# Mutations at the interface of a minibinder with ElaA

## Sequences and site

Target, ElaA protein (possibly a single domain of it): MTELIVKHFSELSTSELYEILKTRFEIFVTEQECLYQDLDDKDQDAIHVFCWNEAGRVAGCLRVFWKDHDVSAGIAQIGRVVTLEHGKGIGGQLLHKGVEVAREQLKAKKIYLEAQEYAIGYYAKEGFEVVSDVFMEDGIPHVKMERNEKGDEYYFENHRFDEQPEREGEAPKLDFMNE

Starting design, a 76-residue minibinder: MASARERFEEIAERKGLSRKEFVKAFKEEALPIFKEILEEVEEDSDDDDEINNKEFLEAVKDLFKEFRAALREYLQ

Backbone model:
Amino acid sequence: MTELIVKHFSELSTSELYEILKTRFEIFVTEQECLYQDLDDKDQDAIHVFCWNEAGRVAGCLRVFWKDHDVSAGIAQIGRVVTLEHGKGIGGQLLHKGVEVAREQLKAKKIYLEAQEYAIGYYAKEGFEVVSDVFMEDGIPHVKMERNEKGDEYYFENHRFDEQPEREGEAPKLDFMNE
Amino acid sequence: MASARERFEEIAERKGLSRKEFVKAFKEEALPIFKEILEEVEEDSDDDDEINNKEFLEAVKDLFKEFRAALREYLQ
Repeated sequence: MTELIVKHFSELSTSELYEILKTRFEIFVTEQECLYQDLDDKDQDAIHVFCWNEAGRVAGCLRVFWKDHDVSAGIAQIGRVVTLEHGKGIGGQLLHKGVEVAREQLKAKKIYLEAQEYAIGYYAKEGFEVVSDVFMEDGIPHVKMERNEKGDEYYFENHRFDEQPEREGEAPKLDFMNE
Repeated sequence: MASARERFEEIAERKGLSRKEFVKAFKEEALPIFKEILEEVEEDSDDDDEINNKEFLEAVKDLFKEFRAALREYLQ
């Protein structure tokens, strides 16, 4: 079981922030060749979930914040889901913890994210449902997805009837969560 | 010391690089600057981590902006 660290931006050491951003930057550049704006001023208001590998790098991370900076709407947003290593279950553990943070720390009634189309199956395993048509973000196809309080029930029900290949459990390389 | 823009422009003058090799060279130039920013913020640090984190984040935004601008010009 991977030890996941949960810290608000204000609780991060600068070295922790550096390593989180370094991992996001390397995945963005190396694997996505993407020109999008990674630093969108949402990190300052977010709770960060991350873990270390044996080399002292951030092996995976995500952030959880109030959608549109609107606490009263009660919608948490998960974004910047990134892993350095695939196929080791880190992505699934990260997402599960991110959902837990949104529900239990923020007390959100709904969780929102924008997923790259290829990663829909990964988010669906935690009870997220597609709620939009495909849209393009910096040339990469995305969908909007949401999870409500009954997401655990939906997750178990769908897995009995609509199981996806295991590759759908893999974390996205880079997720454009900022709309 | 050469600016991030100048360092990236030097990479743009190299011949024979594939698109992937060019992007990799830009990354390899950017990472040392990223580390320098961390060291500068830690050298001048306050006791308040949130203040230090905001300073770090602002400096990194400038670096990433220069990186994207240079890469966008190369890909055009």

The site on ElaA includes a helical face running from T14 through Y18 and F25 to V29, with F9 at one end and loop residues such as L35, L39 and D41 alongside. The binder meets it with helices 2 and 3. Every structure here is a prediction, and every outcome is inferred from those models without measurement.

Each round mutates the reference, the best design so far, and is judged against it. Mutations always refer to the binder.

## Helix 2 and the target's helical face

Round 1, I11V/F34Q, ranks lower than the starting design. Binder F34 lies against target Y18, L21 and K22, whereas glutamine reaches only Y18. Position 11, in helix 1, makes no lasting target contact in either form. Lost aromatic packing is a possible cause, though an effect of I11V on the fold cannot be excluded.

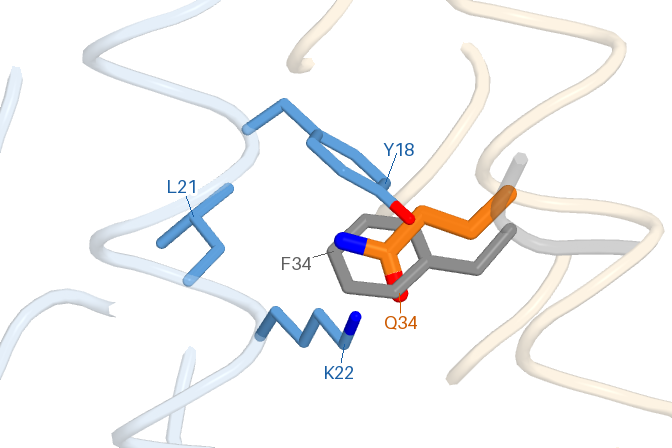
F34Q beside target Y18, L21 and K22, with the old side chain gray, the new one orange and target residues blue. In every panel, a dashed line is a polar contact in that particular model; some don't hold up in repeat predictions, and the text doesn't count them.

In round 2, K20D/L31I/K35Y/K61M is expected to be a weaker binder. On helix 3, methionine at 61 preserves packing on target L39 but, being uncharged, gives up the salt bridge to target D41. Binder position 31 moves from target F25 to K22 and E26, and binder F34 loses target Y18 and L21. Any of these changes could contribute.

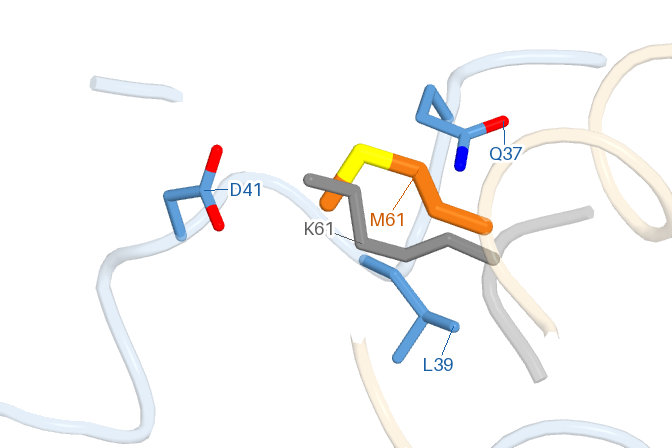
K61M with target Q37, L39 and D41.

## The span of helix 3

Round 3 introduces A30M/K35I/N53D/F56V and ranks far lower, with no reliable binding pose. In the reference, binder N53 hydrogen-bonds to the target backbone at F9, L12 and T14, while binder F56 covers target T14, L17, Y18 and L21. Aspartate lacks asparagine's side-chain hydrogen-bond donor, and valine is much smaller than phenylalanine. Both are plausible liabilities, although neither is tested alone.

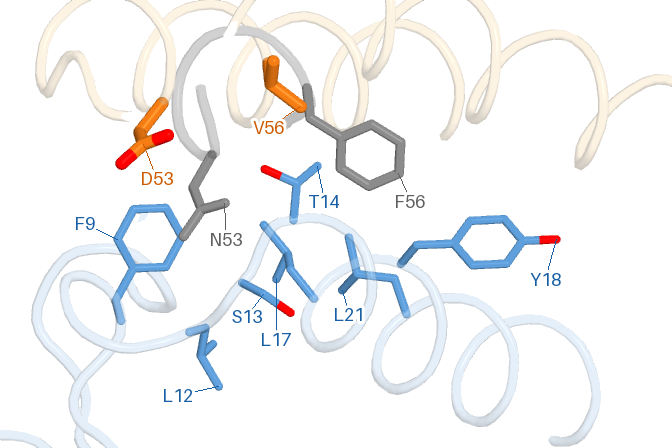
N53D and F56V, laid onto the earlier design's pose, with target F9, T14, L17, Y18 and nearby residues.

R19N/F67I, in round 4, is expected to bind much more weakly. Binder F67 spans target F25 and V29, but isoleucine keeps only F25, and binder K27 also loses V29. Since binder R19 only grazes the target, reduced cover of this hydrophobic patch is the likelier explanation.

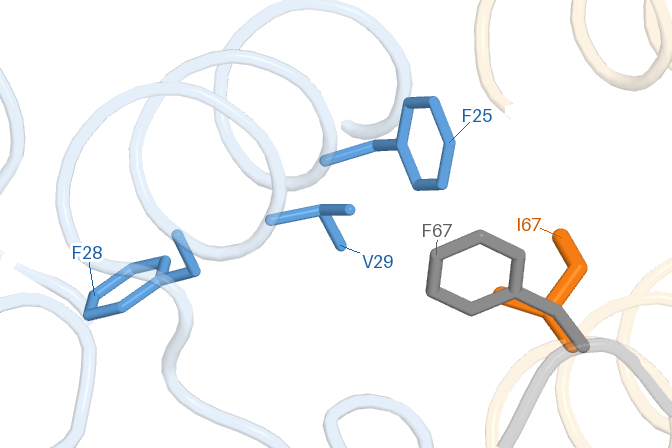
F67I with target F25, F28 and V29.

Round 5, V23W/K27S/K54V/K61W, also ranks far lower. The binder shifts, with its W23 wedged against target K22, F25, E26 and T30. Serine at 27 loses the lysine's packing on target F25 and V29, valine at 54 leaves target F9, and tryptophan at 61 touches target D41 without a salt bridge. The bulky rings may gain their contacts at the expense of the original fit.

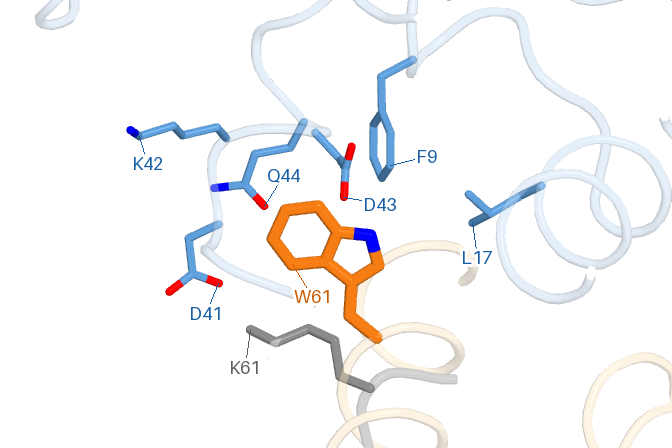
K61W near target D41, D43 and Q44, with the old binder laid onto the new pose.

## Around target Y18 and L39

In round 6, F34Q/L38F ranks higher and becomes the reference. Phenylalanine at 38 in helix 2 keeps the leucine's contacts with target T14 and Y18 and adds S15. Glutamine at 34 again touches only target Y18. Elsewhere, binder V23 gains target E31 and C34, while binder E42 loses its hydrogen bond to target S15.

F34Q also appears in the lower-ranked round 1, which points toward L38F as the useful change, perhaps because a ring suits the surface beside target Y18. That remains an inference, since round 1 includes I11V.

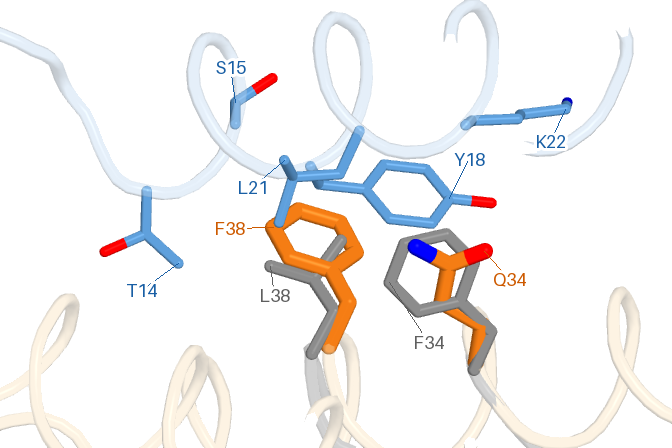
L38F and F34Q with target T14, S15, Y18, L21 and K22.

Round 7 tests F38P/F56Q/L57F/R72H, which ranks far below the new reference and yields no dependable pose. The mutations remove both binder rings that contact target T14 and Y18, and proline is likely to disturb helix 2. Phenylalanine at 57 may also crowd the space that leucine fills among target F9, L39 and Q44.

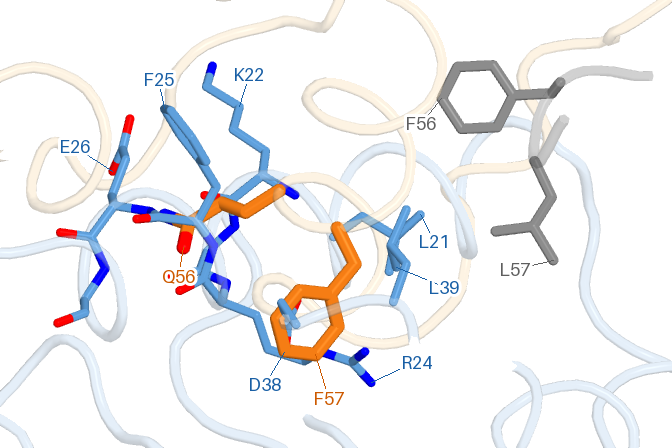
L57F and F56Q, laid onto the earlier design's pose, with target L21, F25, L39 and nearby residues.

A much weaker binder is expected from R19E/Q34R/L57D/K61R in round 8, and again the pose is unresolved. Aspartate at 57 replaces hydrophobic packing on target F9 and L39 with a charge that would be costly to bury. Arginine at 61 could in principle still pair with target D41, but this combination cannot show whether it would.

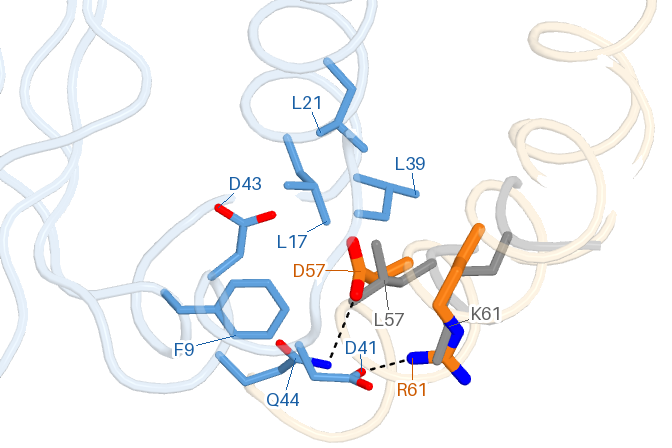
L57D and K61R with target F9, L39, D41, Q44 and nearby residues.

Round 9, R19Y/N52L/K61D/L75Y, ranks far lower. Aspartate at 61 loses both the packing on target L39 and the salt bridge to D41, and hydrogen-bonds to target Q37 in a shifted pose. Leucine at 52 gains packing on target T14, while neither tyrosine makes a lasting contact. Reversing the charge opposite an acidic residue may drive the shift.

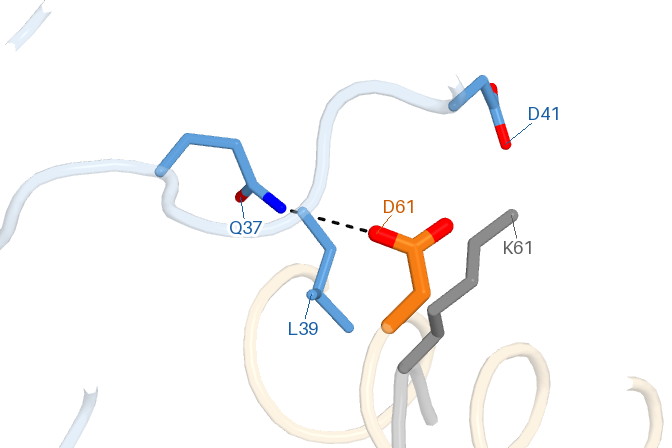
K61D with target Q37, L39 and D41.

## The C-terminal part of helix 3

A2L/F64Q, in round 10, ranks about level with the reference and is not retained. Position 2 has no stable target contact. Glutamine at 64 packs on target F25 and L39 just as phenylalanine does, suggesting that this position needs reach more than an aromatic ring.

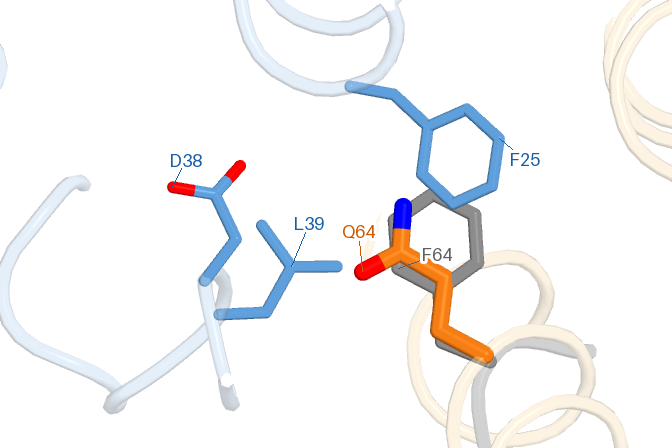
F64Q with target F25, D38 and L39.

Round 11, K35R/R72N, is expected to be a weaker binder. Arginine at 35 in helix 2 rests on target Y18 like the lysine it replaces, and position 72 only brushes target L35 before and after. The contacts do not explain the decline.

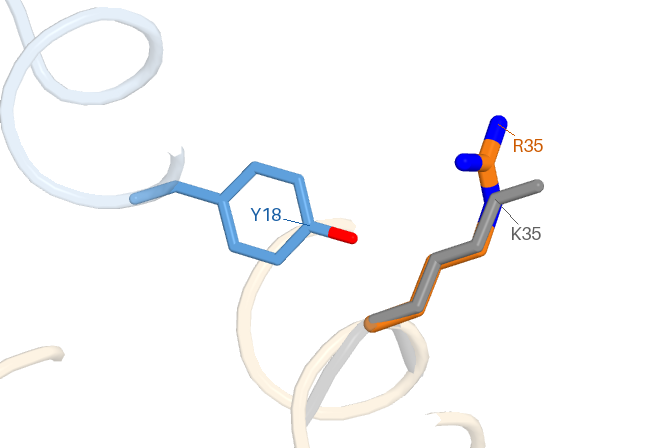
K35R with target Y18.

With F22L/E42Q/F64Q/R72K, round 12 ranks higher, and all four mutations pass into the reference. Glutamine at 42 now packs on target T14, and lysine at 72 on target L35, where their predecessors made only glancing contact. Binder D49 also gains target S13, while position 22 remains outside the interface.

F64Q keeps its contacts and accompanied little change in round 10. The gain may therefore come from closer packing at the two ends of the site, though no single mutation can be credited.

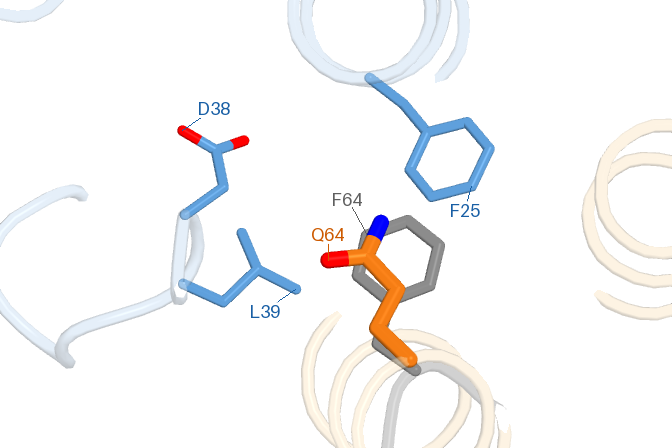
F64Q with target F25, D38 and L39.

## From target T14 to E26

Round 13, Q34Y/F38W/D49N/R68S, ranks far lower. Tryptophan at 38 adds a hydrogen bond to the backbone of target T14, but binder N53 loses its bonds to that residue, as does position 49. Tyrosine at 34 reaches target F25, and serine at 68 trades target L35 and Q37 for Y36. The new contacts may not repay the disruption of the polar network around target T14.

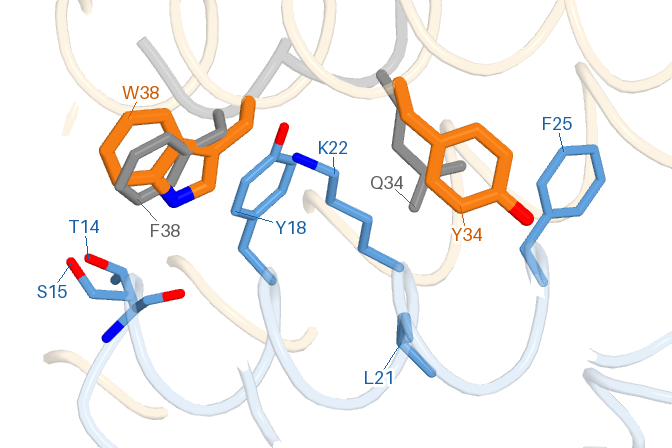
F38W and Q34Y with target T14, S15, Y18, L21, K22 and F25.

In round 14, V23A/K27E/Q34A/L71F is expected to be a far weaker binder. Binder K27 hydrogen-bonds to the backbone of target E26. Glutamate loses that bond and places a negative charge close to E26, which is probably repulsive. Positions 23 and 71 both leave target C34, and binder N53 loses its bond to the target T14 backbone, so the cost may be distributed.

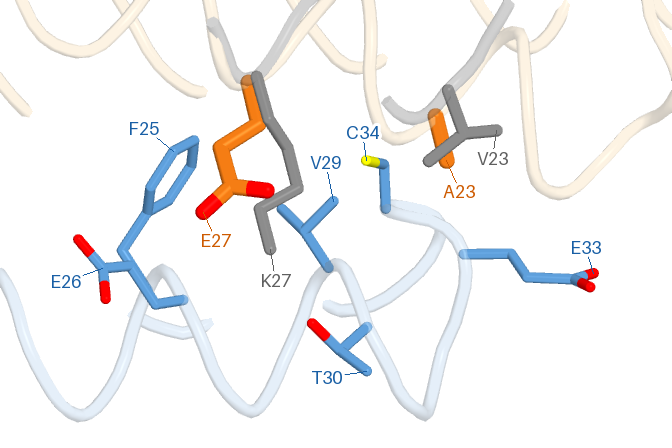
K27E and V23A with target F25, E26, V29, T30, E33 and C34.

D49V/F56L leaves the ranking essentially unchanged in round 15, and the reference stands. Valine at 49 gives up the hydrogen bond to target T14. Leucine at 56 also loses T14 but still covers target L17 and Y18, while binder V60 gains target L21. A fairly large aliphatic side chain thus appears adequate at 56, and the bond from 49 appears dispensable.

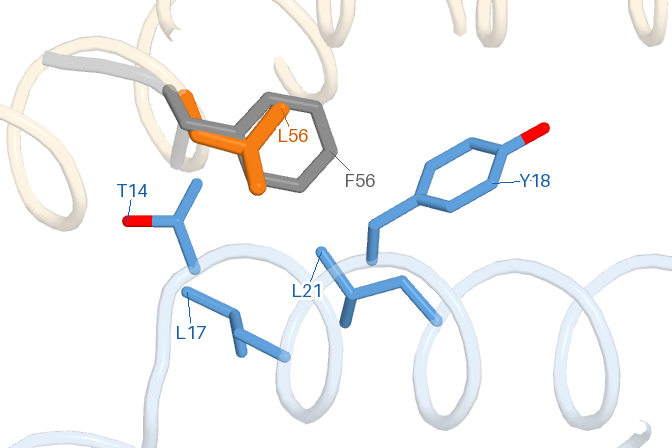
F56L with target T14, L17, Y18 and L21.

## The resulting complex

The best design is that of round 12, which carries F22L/F34Q/L38F/E42Q/F64Q/R72K relative to the start. It ranks far higher than the starting design, and its interface is predicted with confidence.

Final sequence: MASARERFEEIAERKGLSRKELVKAFKEEALPIQKEIFEEVQEDSDDDDEINNKEFLEAVKDLQKEFRAALKEYLQ

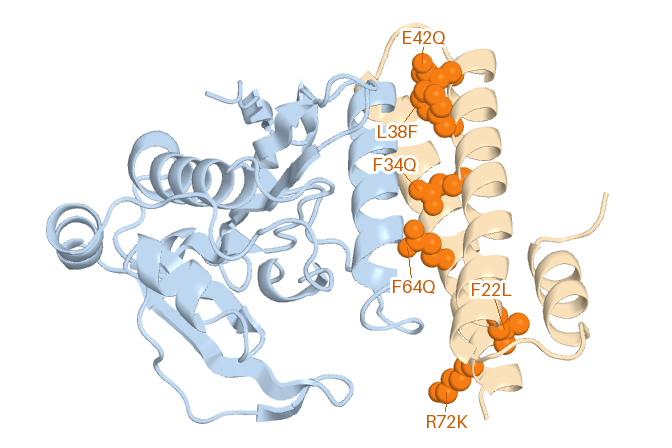
The whole final complex, with the target pale blue, the binder pale orange and side chains that differ from the start as orange spheres.

## What ElaA wants from a binder

The predictions favor a hydrophobic core of contacts along the target's helical face. This means binder F38 against target T14, S15 and Y18, phenylalanine or leucine at 56 over target L17 and Y18, L57 between target F9 and L39, and F67 across target F25 and V29. Glutamine is accommodated at binder positions 34 and 64.

Around that core, the models favor N53 for hydrogen bonds near target T14, K61 opposite target D41, K27 beside target E26 and K35 on target Y18. Binder Q42 and K72 add packing at the ends of the site.

The same predictions argue against acidic residues at binder positions 27, 53, 57 and 61, valine or glutamine at 56, proline at 38, and tryptophan at 23, 38 or 61. These all appear in combination with other mutations, so each warning is provisional. Added contacts repeatedly fail to improve the ranking when the existing packing and polar anchors are lost.